# Designing a nanobody against ribosomal protein uS15

The target is uS15, an RNA-binding protein of the small ribosomal subunit. Its site is a mostly helical surface, with adjoining loops, that mixes hydrophobic side chains with arginines.

Target sequence: MALSAQEKDAIVKEHQTSETDTGSPEVQIALLTANINKLQGHFADHKQDHHSRRGLIRMVNQRRKLLDYLKGKDVNRYAALIQKLGLRR

Starting nanobody: EVKLVESGGGLVQPGGSLRLSCAASGSISDFYVMGWYRQTPGKQRDLVADIFSDGDTDYGDSVKGRFTISRDNTKNTVYLQMNSLKPEDTAVYYCYGILRDMLDYWGQGTQVTVSS

Predicted structure:
Amino acid sequence: MALSAQEKDAIVKEHQTSETDTGSPEVQIALLTANINKLQGHFADHKQDHHSRRGLIRMVNQRRKLLDYLKGKDVNRYAALIQKLGLRR
Amino acid sequence: EVKLVESGGGLVQPGGSLRLSCAASGSISDFYVMGWYRQTPGKQRDLVADIFSDGDTDYGDSVKGRFTISRDNTKNTVYLQMNSLKPEDTAVYYCYGILRDMLDYWGQGTQVTVSS
Repeated sequence: MALSAQEKDAIVKEHQTSETDTGSPEVQIALLTANINKLQGHFADHKQDHHSRRGLIRMVNQRRKLLDYLKGKDVNRYAALIQKLGLRR
Repeated sequence: EVKLVESGGGLVQPGGSLRLSCAASGSISDFYVMGWYRQTPGKQRDLVADIFSDGDTDYGDSVKGRFTISRDNTKNTVYLQMNSLKPEDTAVYYCYGILRDMLDYWGQGTQVTVSS
């Protein structure tokens, strides 16, 4: 289960740092978070999809790496993003 | 704050058995998945086994049939029973879990060494 082109476009526009930005940490983390949330909902209904379970774990790990990168690069952007996405611990 | 603590590692002869334990500071019923990865120096962490909140399990190919993951909710602990151990099973074993918030948590690792 993946985000539609429309869903991806909405997320990019909400989080982009410029009109052409499709690859900043903010955009990548937001896209991963949306995919994780969608896949989490999928498992409530489709418990036997073992490939997607492994994919979920990989996306959670990838998001952590990007969050760590952003925190090291710019703590203010990191703080704003985790608050916006509800990722605070 | 959630913490995961591994125990049960050590030195064992080929063909032997070990049981690893991972104790959680919170309820393990709150984890979407808990399990074990292992790492040898200079390599990425490889899946060993995990167990999902519904009780379903998954295993790495090299350990399937020899390792068994289980959990005990009353002790807030996940176990990895490792049988028929081989030298290639030598690694640092890390407990991990993903809570319902979709954040991951990792232990500090426990060394398992299989050698004659």

Numbering runs sequentially along each chain, not by an antibody scheme. All structures and outcomes here are computed, and none has been checked by experiment. Each trial mutates the binder and is compared with the baseline, the best design so far.

## Trial 1: L103F

Binder Leu103, in CDR3, only grazes target Val60, Arg63 and Leu87. Is L103F a predicted upgrade?

Result: Yes, an upgrade, and it becomes the baseline. Phe103 packs against target Leu67, suggesting that the larger ring reaches a hydrophobic patch that leucine misses.

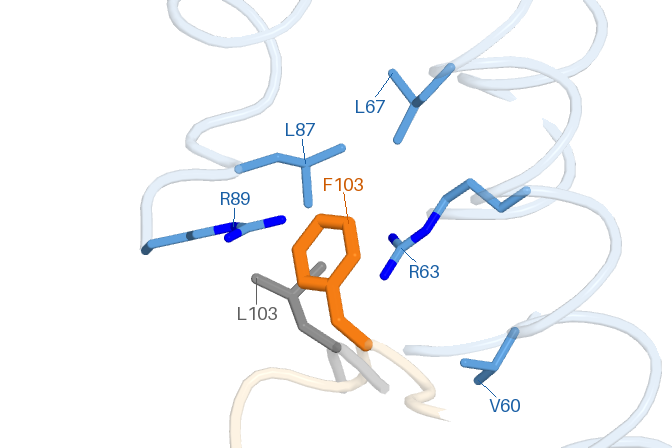
L103F near target Val60, Arg63, Leu67 and Leu87, with the old side chain gray, the new one orange and target residues blue. In every panel, a dashed line is a polar contact in that particular model; the text follows the consensus of the predictions, so the two can differ.

## Trial 2: D50L/D101N

Binder Asp50 (CDR2) brushes target Ile57, and binder Asp101 (CDR3) brushes target Arg63. How would binding shift with D50L/D101N?

Result: It is predicted to strengthen, and both mutations join the baseline. Leu50 packs on target Ile57, plausibly a better neighbor for leucine than for a charge. Asn101 hydrogen-bonds to the target's Arg88 backbone. Either mutation could carry the gain.

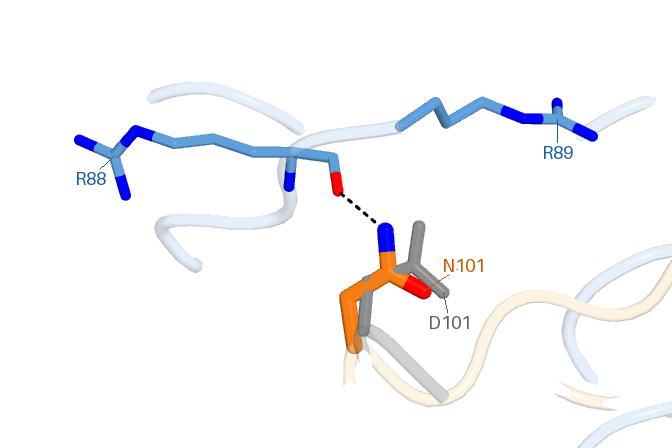
D101N beside target Arg88 and Arg89.

## Trial 3: N101D/M102F

Binder Asn101 bonds to the target's Arg88 backbone. In the same loop, Met102 lies against target Ile36, Gln40, Leu56 and Val60. Is the N101D/M102F variant predicted to bind more strongly?

Result: No, it appears to bind more weakly. Asp101 forms a salt bridge with target Arg88 and Phe102 keeps methionine's partners, but binder Phe103 loses target Arg89. A new salt bridge evidently does not guarantee improvement.

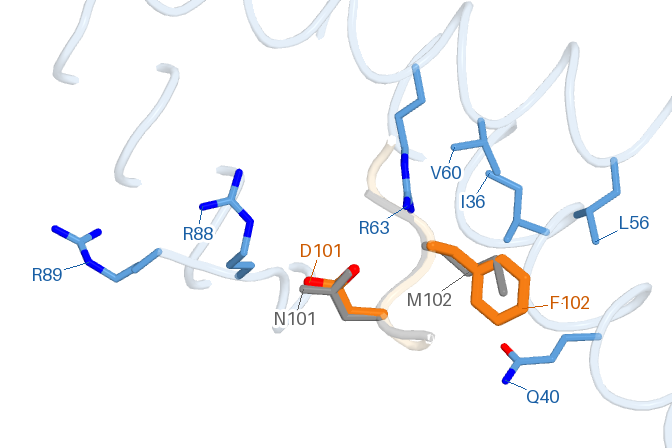
N101D/M102F with target Ile36, Gln40, Leu56, Val60 and Arg88.

## Trial 4: M102F

Besides its packing, binder Met102 makes a backbone hydrogen bond to target Arg63. Does M102F alone damage the interface?

Result: Yes, predicted binding suffers. Phe102 keeps the same partners, though binder Asp58 loses a hydrogen bond to target His50. The local contacts do not explain the drop; flexible methionine may simply fit better than a rigid ring.

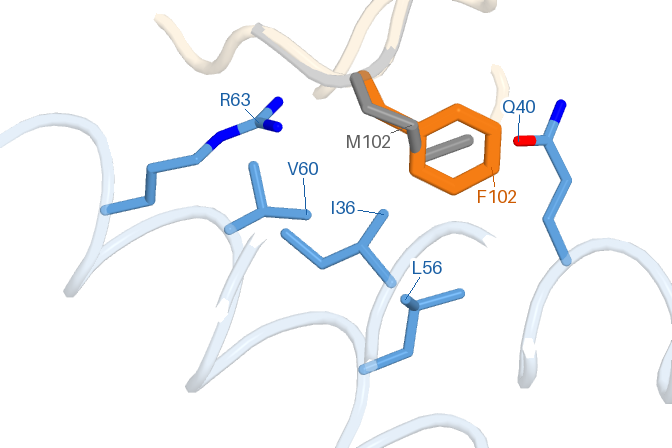
M102F among target Ile36, Gln40, Leu56, Val60 and Arg63.

## Trial 5: D58N

Binder Asp58, in CDR2, packs on and hydrogen-bonds to target His50 and forms a salt bridge with target Arg54. Is there any binding benefit from D58N?

Result: None; it is a predicted liability. Asn58 hydrogen-bonds to both residues, but the salt bridge goes, as does binder Thr57's backbone bond to His50. The negative charge probably matters here.

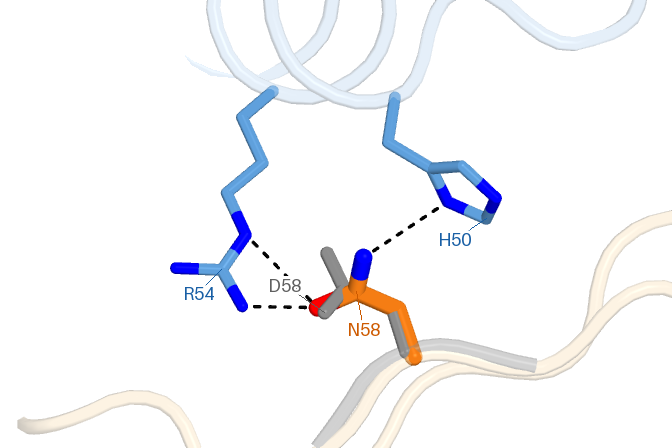
D58N with target His50 and Arg54.

## Trial 6: D58S

The baseline still has Asp58 engaging target His50 and Arg54. Does D58S improve or worsen binding?

Result: It worsens predicted binding. Ser58 hydrogen-bonds only to Arg54, and binder Thr57 again loses its bond to His50. Both neutral replacements thus point to a need for charge.

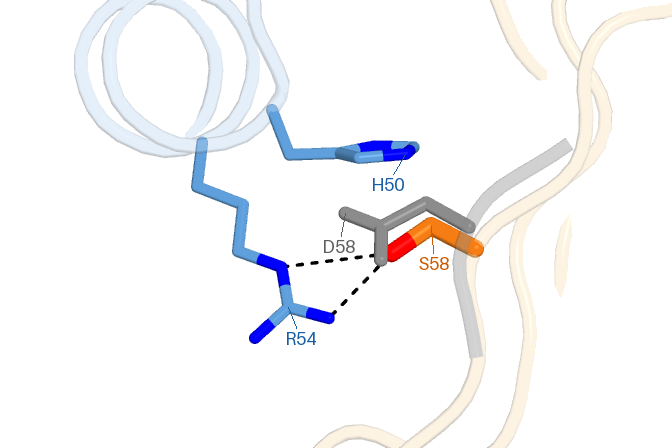
D58S with target His50 and Arg54.

## Trial 7: F103V/D104S

Binder Phe103 now rests on target Leu67, Leu87, Arg88 and Arg89. Its CDR3 neighbor Asp104 packs on target Val60, hydrogen-bonds to Asn61 and forms a salt bridge with Arg64. Is F103V/D104S a predicted upgrade?

Result: No, a downgrade. Val103 retains only Arg89, and Ser104 hardly reaches Val60 or Arg64. Lost packing, lost charge or both could be responsible.

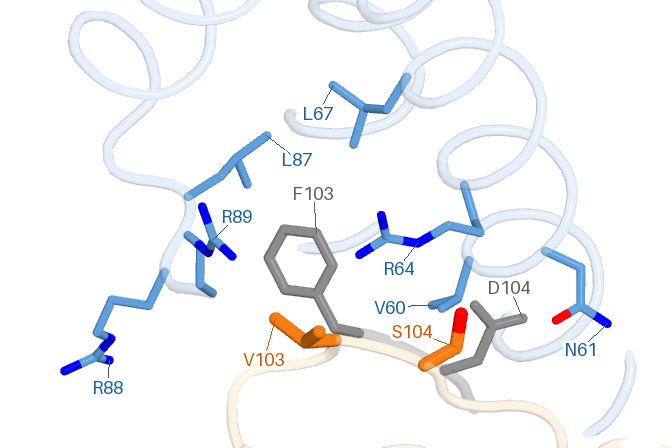
F103V/D104S with target Val60, Asn61, Arg64, Leu67 and Arg89.

## Trial 8: S53D/F103D

Binder Ser53, in CDR2, has no stable target contact, while Phe103 spans target Leu67 and Leu87 through Arg89. How would binding shift with S53D/F103D?

Result: It is predicted to weaken sharply. Asp53 also finds no stable partner, Asp103 packs only on target Arg88, and neighboring CDR3 contacts fall away. A charge beside the target's leucines is the likelier culprit, although the mutations are not separated.

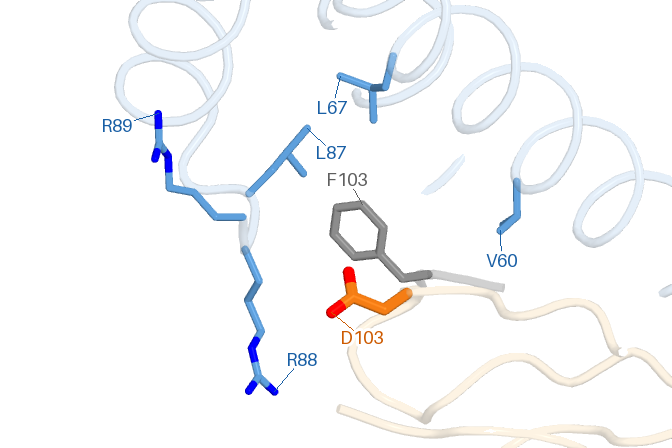
F103D with target Leu67, Leu87, Arg88 and Arg89.

## Trial 9: F103I

Binder Phe103 covers two target leucines and two arginines. Is the F103I variant predicted to bind more strongly?

Result: No, it appears to bind more weakly. Ile103 packs only on target Leu87, and binder Asn101 and Asp104 lose their hydrogen bonds to target Arg88 and Asn61, respectively. Hydrophobicity seems insufficient without the ring's reach.

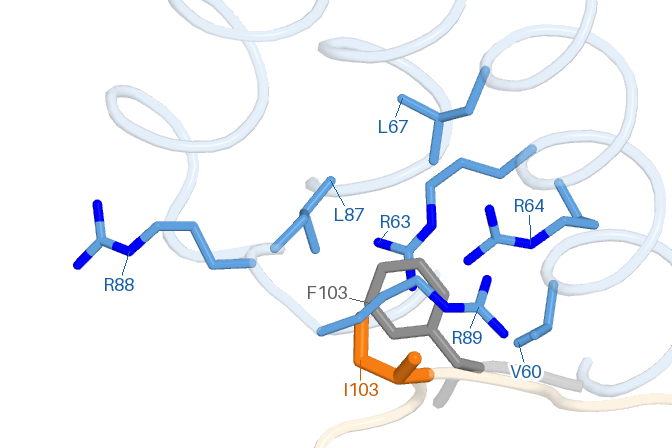
F103I with target Leu67, Leu87, Arg88 and Arg89.

## Trial 10: V33T

Binder Val33, in CDR1, sits against target Ile57. Does V33T damage the interface?

Result: No, predicted binding holds, and the baseline stays. Thr33 still packs on Ile57, probably because it shares valine's shape, although binder Leu50 loses that contact.

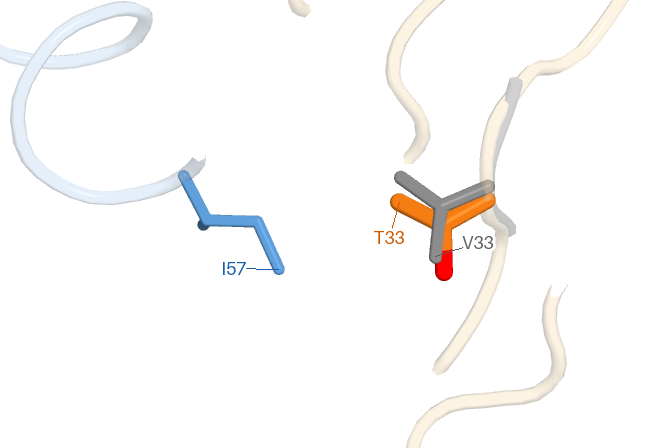
V33T beside target Ile57.

## Trial 11: F52E/D54N

In CDR2, binder Phe52 packs on target Arg53 and Ile57, and binder Asp54 forms a salt bridge with that arginine. Is there any binding benefit from F52E/D54N?

Result: No predicted benefit and no harm, so the baseline stays. Asn54 has no lasting contact, while Glu52 gives up Ile57 but takes over the salt bridge to Arg53. Relocating the charge may offset the losses.

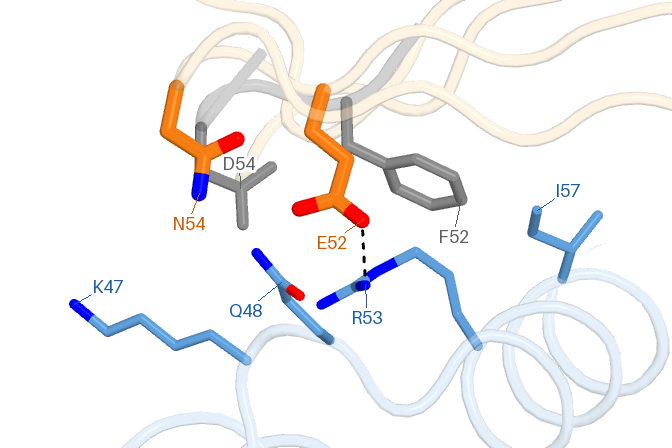
F52E/D54N with target Arg53 and Ile57.

## Trial 12: N101D/F103L

Binder Asn101 bonds to the target's Arg88 backbone, and Phe103 extends from target Leu67 to Arg89. Does N101D/F103L improve or worsen binding?

Result: It worsens predicted binding. With both starting residues restored, Asp101 merely skims target Arg63 and Leu103 packs only on Arg89. This fits the preference for phenylalanine, but leaves Asn101's own contribution unresolved.

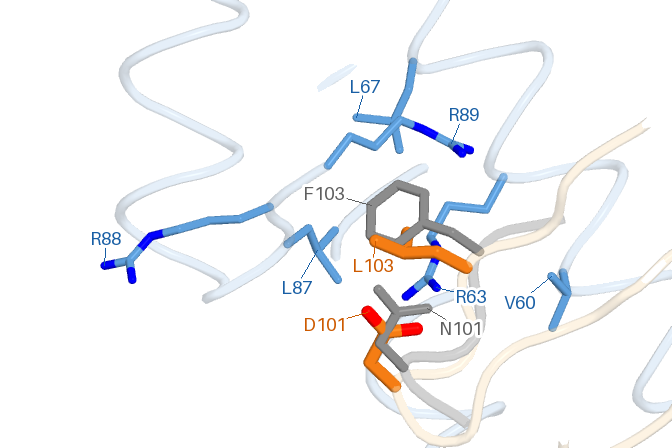
N101D/F103L with target Arg63, Leu67, Arg88 and Arg89.

## Trial 13: R100L/D104H

In CDR3, binder Arg100 lightly contacts target Gln40, while Asp104 engages target Val60, Asn61 and Arg64. Is R100L/D104H a predicted upgrade?

Result: No, a large downgrade. No reliable bound arrangement emerges, so new contacts cannot be assigned. Removing the acid that pairs with Arg64 is a plausible cause, but R100L may contribute.

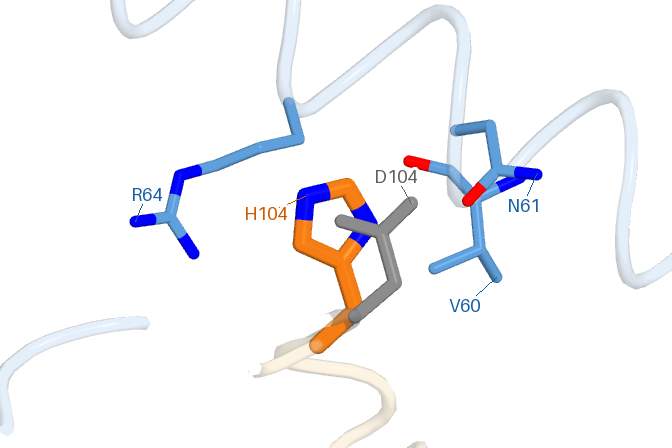
D104H with target Val60, Asn61 and Arg64.

## Trial 14: L50F/D104Y

Binder Leu50 packs on target Ile57, and Asp104 pairs with target Arg64. How would binding shift with L50F/D104Y?

Result: It is predicted to weaken greatly, with the binder's placement again too uncertain to read. Either ring might crowd the interface. Every variant lacking Asp104 fares worse, which suggests that it matters, though each carries a second mutation.

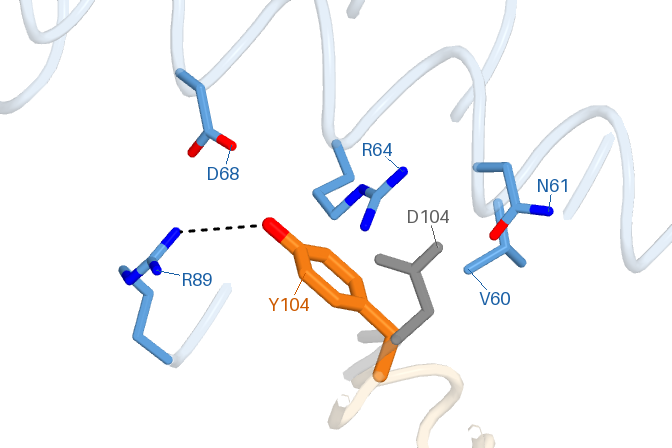
D104Y with target Val60, Asn61, Arg64 and Asp68.

## Trial 15: Y96N

Binder Tyr96, at the base of CDR3, leans on target Ile57. Is the Y96N variant predicted to bind more strongly?

Result: No, it appears to bind more weakly. Asn96 loses Ile57 and only grazes target Asn61. Other contacts form, but hydrogen bonds to target His50 and Arg88 disappear, so the ring may help seat the whole binder.

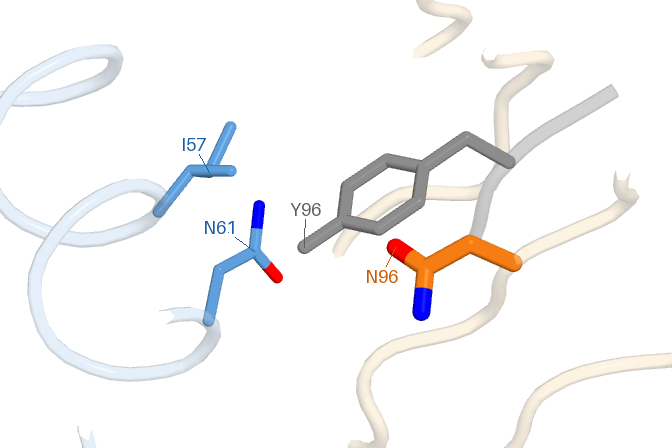
Y96N with target Ile57 and Asn61.

## Trial 16: Y32H/Y105F

Binder Tyr32 (CDR1) packs on target Leu56, and Tyr105 (CDR3) brushes target Arg64 and Arg89. Does Y32H/Y105F damage the interface?

Result: Yes, predicted binding suffers. His32 keeps Leu56, Phe105 has no stable contact, and binder Asp58 loses its hydrogen bond to target His50. These small changes do not reveal which mutation is responsible.

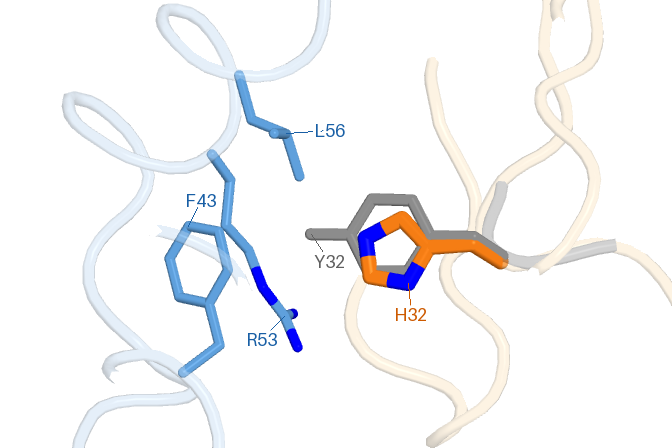
Y32H with target Phe43, Arg53 and Leu56.

## What this target wants from a binder

The best design is the baseline from trial 2, carrying D50L/D101N/L103F. It is predicted to bind far better than the start, with moderate confidence in the modelled interface.

Final sequence: EVKLVESGGGLVQPGGSLRLSCAASGSISDFYVMGWYRQTPGKQRDLVALIFSDGDTDYGDSVKGRFTISRDNTKNTVYLQMNSLKPEDTAVYYCYGILRNMFDYWGQGTQVTVSS

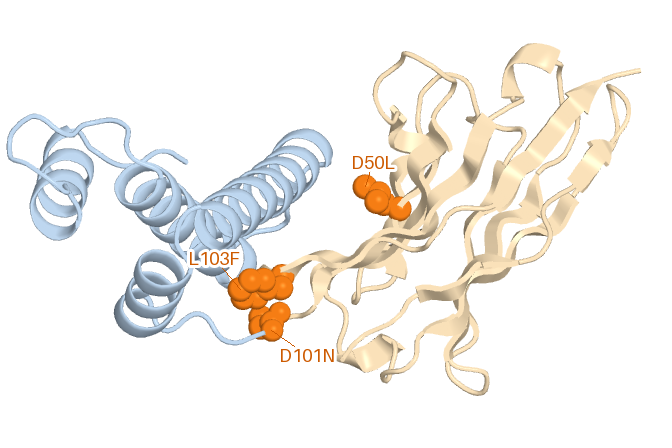
The final complex, with the target pale blue, the binder pale orange and side chains that differ from the start as orange spheres.

The predictions favor a hydrophobic center flanked by acids. Binder Tyr96, Ile98 and Leu50 cover target Ile57, flexible Met102 lies across target Ile36, Leu56 and Val60, and aromatic Phe103 reaches target Leu67 and Leu87 through Arg89. Leu50 and Asn101, which bonds to the target's Arg88 backbone, are supported as a pair.

The acids to keep are binder Asp58, facing target His50 and Arg54, and probably Asp104, facing target Arg64. There is more freedom around target Arg53, where an acid can move from binder position 54 to 52, and binder position 33 accepts threonine.

In the binder, the predictions argue against neutralizing position 58 or 104, placing phenylalanine at 102, and trading the rings at 96 and 103 for smaller side chains.